A nanobody against a Cellulomonas STAS domain

The target was a STAS domain-containing protein from Cellulomonas, possibly just one domain of it. The site was a largely hydrophobic patch of helices and adjoining loops. Nothing was measured in an assay: the structures and the effects on binding were all predicted by a model.

Target sequence: MTSLSAGDGAGLIRADHAAPHRLVMSGEVDLAVVSTLRRELGVDDDPVRLAQALDGVDEVDMTEVTFADSSALGVIGALVLARQRAGVAPLRVVGAGMPVRSVLEISGMAAFLDLR

Starting nanobody: QVQLVESGGGVVQPGRSLRLSCAASGSLIGIEEMGWYRQAPGKQRELVASIIVVVSYTNYADSVKGRFTISRDNSKNTMYLQMNSLKPEDTAVYYCYAKKRRKGAKTFSEKTDYWGQGTQVTVSS

Backbone model:
């Protein structure tokens, strides 16, 4: 049984060791990846609870993201909600490639982000 | 820069339904929240229902939960309030609102509130 290209881009969401207010996403960020994050944070599907658990994050690095679906958008939305509730600057999203950037634009999410 | 126009108010008997509409026009990209407030005579304006746009999260006042439903039709830039099982206590002027980050603001702490002119809902026997 051979692992296919999804194995090369296995999805991950983690805190940057050097800058813990910064999240790094990589690979294929889908429901399985997001479910793992929620489990690690001890939160359910409620976007408000996810936003509270991720309060303080001001940047997401998407440089190595190859795929992002509605589940990944849900995490970005929760981060935006946290920033909106705190009354601070928009979330920075860095390194998003064309497919991911297009999803952010089409979804309307880009209006709430600082895309770098 | 955002214009809001309510419609659908009127006089109805208790137990009946009404659907309020809020048509939005102007600079609509970046609206963070939309919803409905109401103000009864002699009372302060109170939140009825809202939608937090970025996560499509709806909130309702306890007094209307289960009876009122807020929704949006993005193709028409219109928000609705379906009001079922109306009670005399629901009598008020209903205002549509939107919140958007103030033009030129560097943070979400500086918002501009936009309001419609209001539509009267009267529930009496």
């Amino acid at each position: 049984m051979t692992s296919l290209s999804a194995g090369d881009g296995a999805g991950l969401i983690r805190a940057d060791h050097a800058a813990p207010h910064r999240l790094v996403m990589s690979g294929e960020v889908d429901l399985a990846v997001v479910s793992t994050l929620r489990r690690e944070l001890g939160v359910d599907d409620d976007p408000v609870r996810l936003a509270q658990a991720l309060d303080g994050v001001d940047e997401v690095d998407m440089t190595e993201v190859t795929f992002a679906d509605s589940s990944a958008l849900g995490v970005i939305g929760a981060l935006v909600l946290a920033r909106q509730r705190a009354g601070v600057a928009p979330l920075r999203v860095v390194g998003a490639g064309m497919p991911v950037r297009s999803v952010l634009e089409i979804s309307g999410m880009a209006a709430f982000l600082d895309l770098r | 820069q955002v214009q809001l126009v309510e419609s659908g108010g009127g006089v109805v008997q208790p137990g009946r339904s009404l659907r309020l509409s809020c048509a939005a026009s102007g600079s609509l990209i970046g609206i963070e929240e939309m919803g409905w407030y109401r103000q009864a005579p002699g009372k302060q304006r109170e939140l009825v229902a809202s939608i937090i746009v970025v996560v499509s999260y709806t909130n309702y006042a306890d007094s209307v939960k289960g009876r009122f439903t807020i929704s949006r039709d993005n193709s028409k830039n219109t928000m609705y309030l379906q009001m079922n099982s109306l009670k005399p206590e629901d009598t008020a002027v209903y205002y549509c609102y939107a919140k958007k980050r103030r033009k030129g603001a560097k943070t979400f702490s500086e918002k501009t509130d936009y309001w419609g002119q209001g539509t009267q809902v009267t529930v009496s026997s």

Numbering ran sequentially along each chain, without an antibody scheme. At the outset, the binder's CDR2 lay along the helices, with I52 on target L81, V54 on target V80, L81, M109 and F112, and V55 on target P47 and G77. In CDR3, F108 made a backbone hydrogen bond with target V88. Every swap below was in the binder, and each variant was compared with the parent sequence, meaning the best design up to that point.

The first variant combined E32->D in CDR1 with Y57->R in CDR2. E32 had rested against target Q84, and Y57 against target P47 and V48. It was a far poorer predicted binder and could not be placed reliably on the target. A charged arginine may have suited that nonpolar surface badly, though the shorter aspartate could also have contributed.

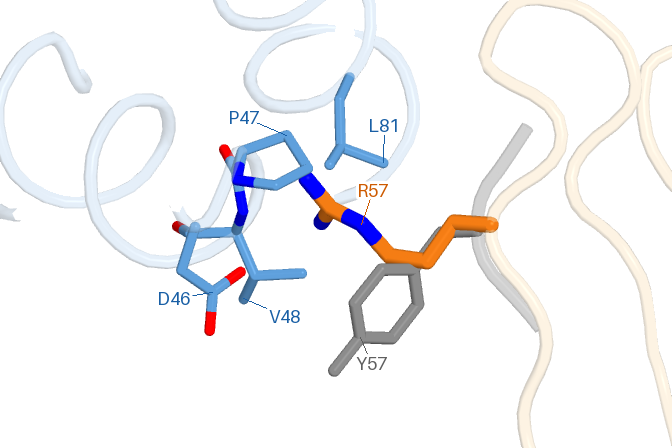
Y57->R near target P47 and V48, overlaid on the earlier design's pose, with the old side chain gray, the new one orange and target residues blue. The close-ups each come from a single predicted structure, whose polar contacts are dashed; the text goes by what most predictions agree on, which may be fewer bonds.

E32->L came with V54->F, changing the neighbor of target Q84 and the valine nestled among target V80, L81, M109 and F112. The pair was expected to reduce affinity sharply, and no dependable pose emerged. A phenyl ring was perhaps too large for the valine's space.

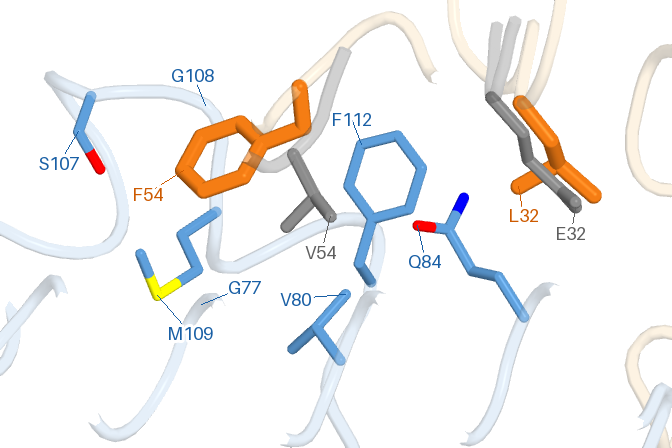
V54->F and E32->L with target V80, Q84, M109 and F112.

Another variant paired E32->M, again beside target Q84, with R101->F in CDR3, where the arginine had only grazed target P90. This was a better predicted binder and became the parent sequence. M32 kept Q84 and reached target F112, while F101 lay against both P90 and F112. Binder F108 also met F112, although S109 lost its backbone hydrogen bond to target G87. Replacing two charged side chains with a hydrophobic cluster around F112 probably helped, but neither swap could be credited alone.

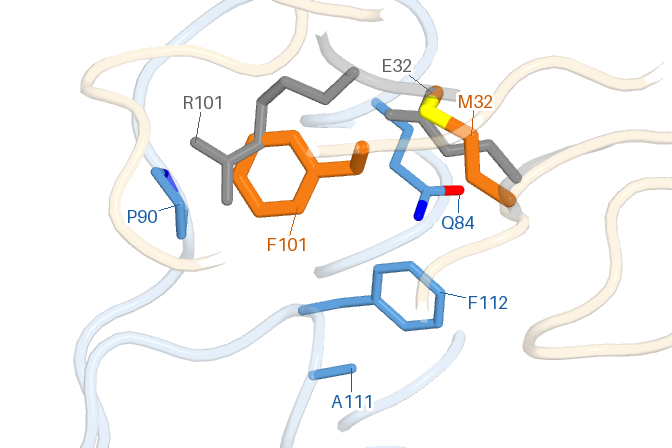
E32->M and R101->F with target Q84, P90 and F112.

In CDR3, K106->Y and T107->W replaced a lysine that brushed target A89 and P90 and a threonine that sat on target V88. Predicted affinity fell steeply, and the binder's placement became uncertain. Two large rings may have crowded the place where CDR3 met the target loop.

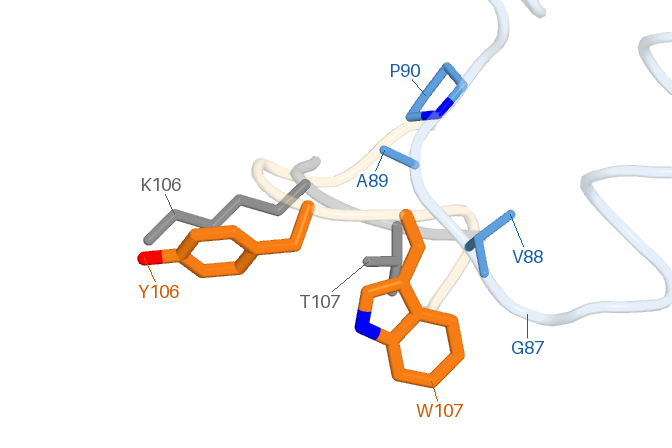
T107->W and K106->Y beside target G87, V88, A89 and P90.

T107->S, at the contact with target V88, accompanied F108->Y, whose original ring lay among target R83, Q84, G87, A89, P90 and F112. Predicted binding was about unchanged, and the parent sequence stayed. S107 still touched V88. Y108 kept most of the ring's contacts and added hydrogen bonds to the backbone of target L91 and F112. Those bonds may only have repaid the cost of taking a hydroxyl out of water.

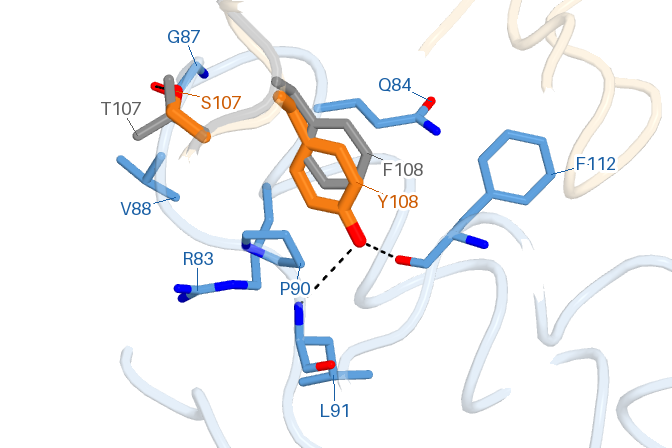
F108->Y and T107->S with target R83, Q84, V88, L91 and F112.

In CDR1, I29->L and I31->S altered residues that skimmed target A111 and F112, respectively. The result was a poorer predicted binder. L29 made no lasting contact, S31 remained at the fringe of F112, and binder V54 picked up target G77. These small shifts did not explain the loss, though a polar serine might have supported CDR1 less well.

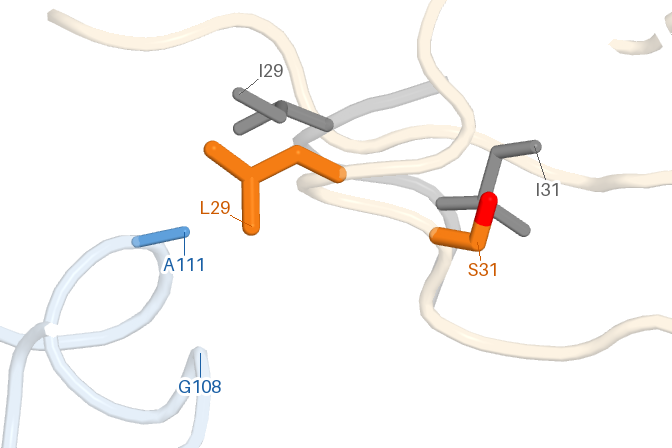
I31->S and I29->L near target G108 and A111.

I31->L changed the same light contact with target F112, while K111->V changed a CDR3 residue with no persistent target contact. Together they were expected to enhance affinity, and both were carried forward. L31 still only grazed F112, and V111 stayed off the target. Binder V54 gained target G77, but it had done so in the preceding, poorer variant too, so the contacts offered no clear reason.

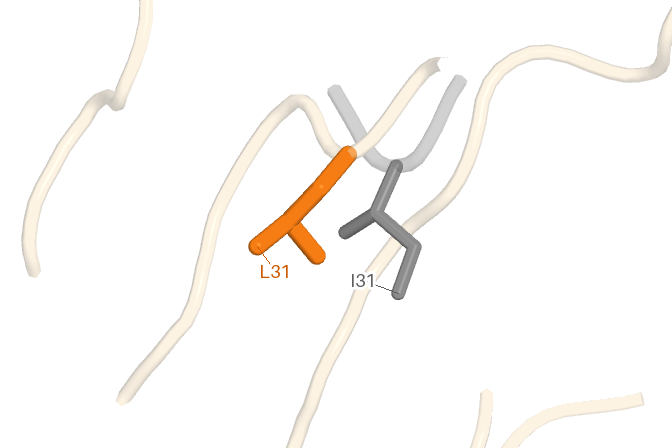
I31->L, with no target residue near enough to be drawn.

M34->V in CDR1 and R102->P in CDR3 replaced two residues that made no steady contact with the target. The variant was a better predicted binder and took over as the parent sequence. Neither new residue engaged the target, but binder I52 regained its contact with target L81. The benefit was plausibly indirect: proline restricts the backbone and might have steadied CDR3, while valine might have altered the packing beneath the loops.

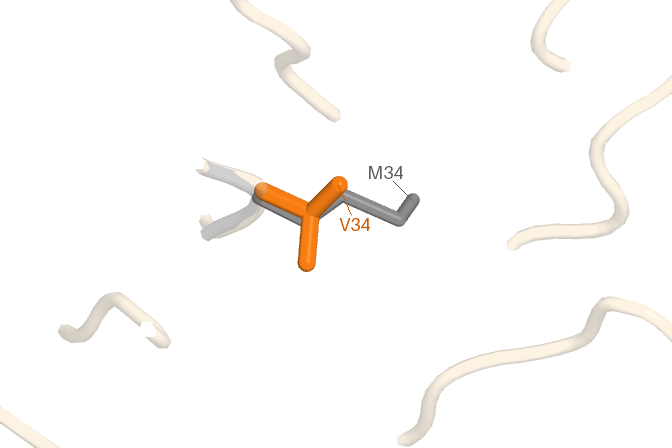
M34->V, with no target residue within drawing range.

Y57->W enlarged the ring on target P47 and V48, and F108->Y added a hydroxyl to the ring between target R83, Q84, P90 and F112. A large reduction in affinity was predicted. W57 held V48 but traded P47 for target L81. Binder V55 moved from target G77 onto L81, and I52 lost L81. Y108 hydrogen-bonded to the backbone of F112. Since Y108 had been tolerated in an earlier background, disruption of CDR2 by tryptophan seemed the likelier cause.

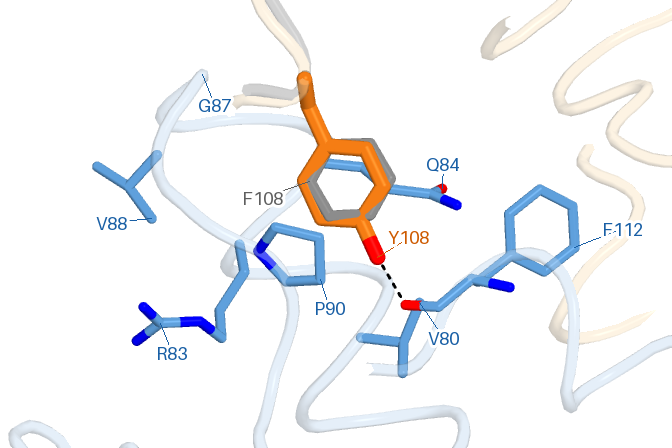
F108->Y among target R83, Q84, V88, P90 and F112.

F101->R and F108->W changed two rings that both touched target P90 and F112. This variant was a much poorer predicted binder. R101 made only slight contact with P90 and none with F112. W108 kept most of its position's contacts, but it and binder T107 both lost target A89. New contacts, from binder I29 to target G108 and binder V54 to target F112, did not compensate. Thinning the hydrophobic cluster probably hurt, and the wider ring may have added strain.

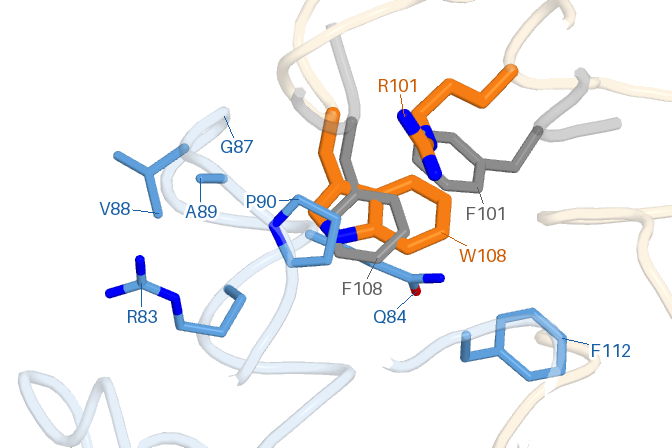
F108->W and F101->R with target R83, Q84, P90 and F112.

Y57->N and F108->L exchanged the ring on target P47 and V48 and the ring beside target R83, Q84 and P90. They were expected to reduce affinity greatly, and no trustworthy pose was found. Smaller side chains presumably left both ends of the site poorly covered.

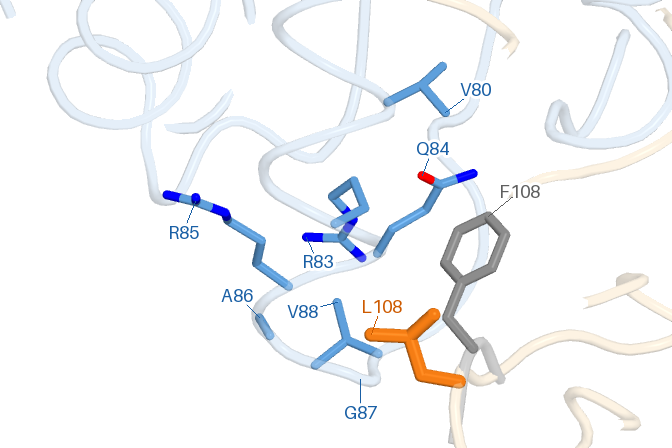
F108->L near target R83, Q84 and V88, superimposed on the earlier design's pose.

F101->A was joined by S109->V. The phenylalanine had covered target P90 and F112, while the serine just reached target G87. Predicted binding was far weaker, with no settled arrangement of the complex. Alanine could hardly have spanned the same surface, and a branched valine may also have disturbed CDR3.

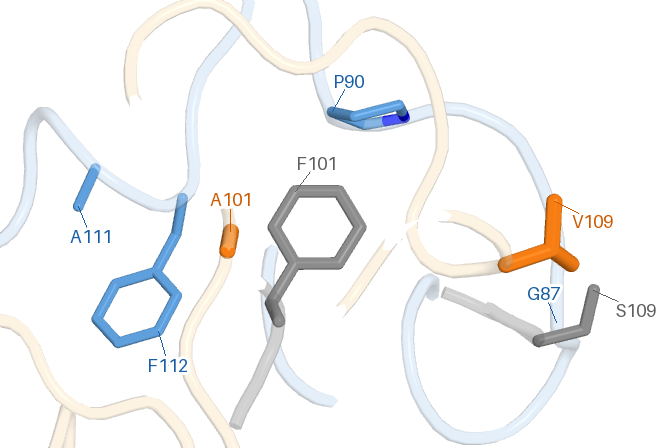
F101->A and S109->V with target G87, P90 and F112.

L31->M, at the margin of target F112, was combined with F108->L, in the space lined by target R83, Q84, P90 and F112. This made a far poorer predicted binder whose pose was unresolved. Both variants carrying L108 had now fared this way, suggesting that the position needed a flat aromatic ring, although leucine was never tried alone.

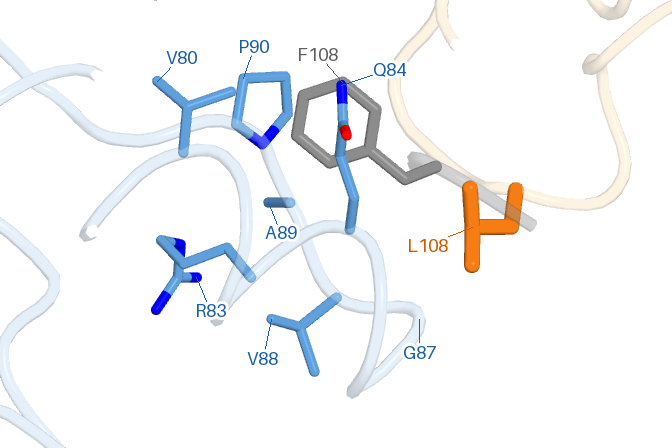
F108->L among target V80, R83, Q84, V88 and P90.

M32->V and F101->R replaced the methionine on target Q84 and F112 and the ring on target P90 and F112. Expected affinity dropped heavily, and the model gave no reliable placement. A short valine and a charged arginine probably could not maintain the cover over F112.

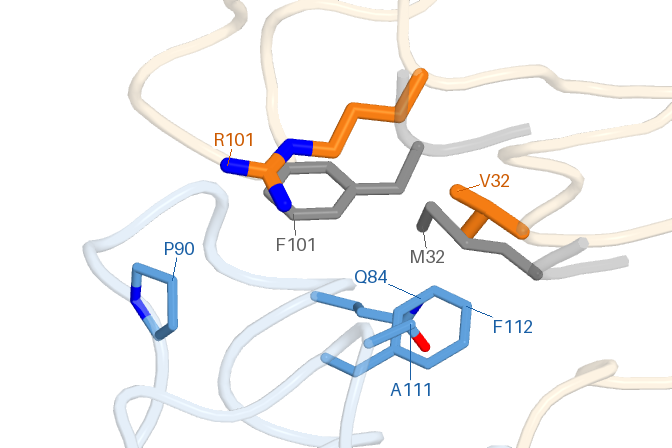
F101->R and M32->V with target Q84, P90 and F112.

T107->Q and S109->N changed the threonine against target V88 and A89 and the serine at the edge of target G87. The variant was a comparable predicted binder and was not carried forward. Q107 kept only V88, while N109 lay against G87 and formed a backbone hydrogen bond with it. The gain and loss may have canceled, or these flanking contacts may have mattered little.

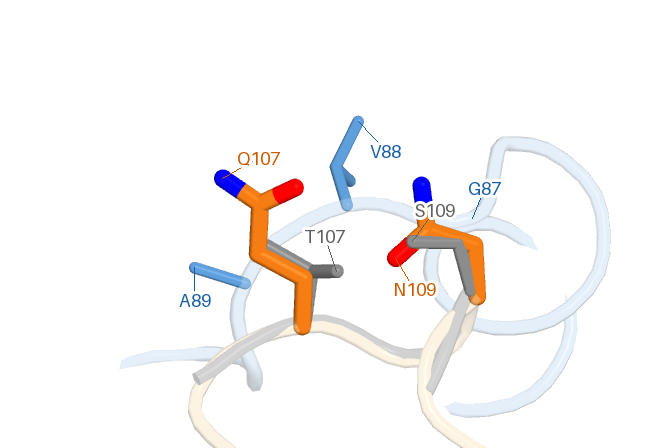
T107->Q and S109->N beside target G87, V88 and A89.

M32->E and F101->L altered the residues linking target F112 to target Q84 and P90, respectively. These swaps were expected to reduce affinity substantially, and they left the pose in doubt. Glutamate had not reached F112 in the starting design, and leucine may have been an inadequate substitute for the ring.

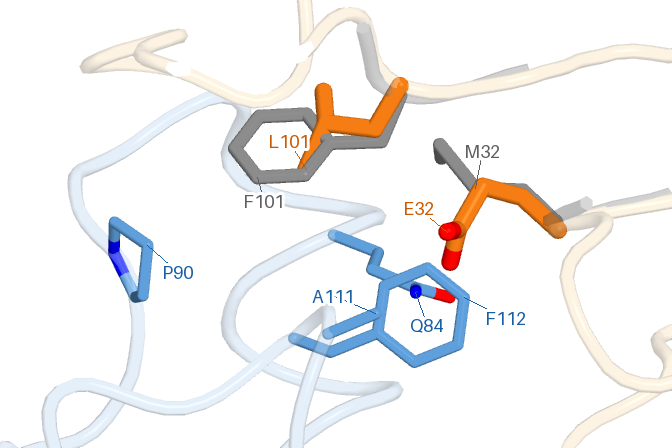
M32->E and F101->L near target Q84, P90 and F112, laid over the earlier design's pose.

The best design overall carried I31->L, E32->M, M34->V, R101->F, R102->P and K111->V. It was a far better predicted binder than the starting nanobody, and its interface was modeled with confidence.

Final nanobody: QVQLVESGGGVVQPGRSLRLSCAASGSLIGLMEVGWYRQAPGKQRELVASIIVVVSYTNYADSVKGRFTISRDNSKNTMYLQMNSLKPEDTAVYYCYAKKFPKGAKTFSEVTDYWGQGTQVTVSS

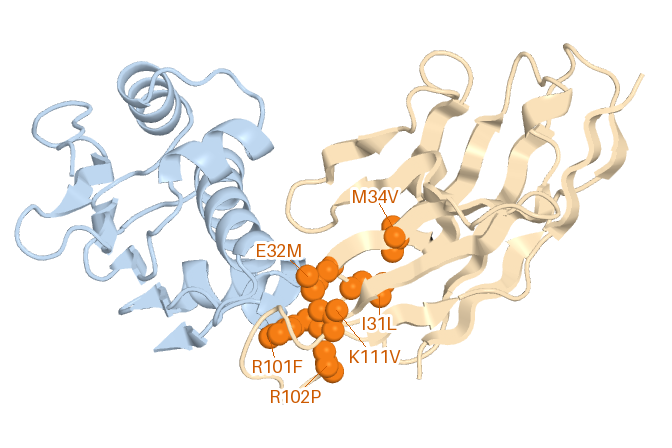
The whole final complex, with the target pale blue, the binder pale orange and side chains that differ from the start as orange spheres.

For this target, the predictions favored hydrophobic cover around target F112, supplied by binder M32, F101 and F108. They favored phenylalanine, or possibly tyrosine, at binder position 108, with its backbone bonded to target V88. On the helices, the preferred designs kept compact aliphatic residues at binder positions 52, 54 and 55, and Y57 on target P47 and V48. Binder positions 107 and 109 accepted modest polar substitutions, and the gains involving L31, V34, P102 and V111 came with little or no direct contact. Because swaps always came in pairs, the cautions remained inferences: the predictions disfavored charged or smaller residues at binder positions 32 and 101, leucine or tryptophan at 108, bulky rings at 54, 106 and 107, and each replacement tried for Y57.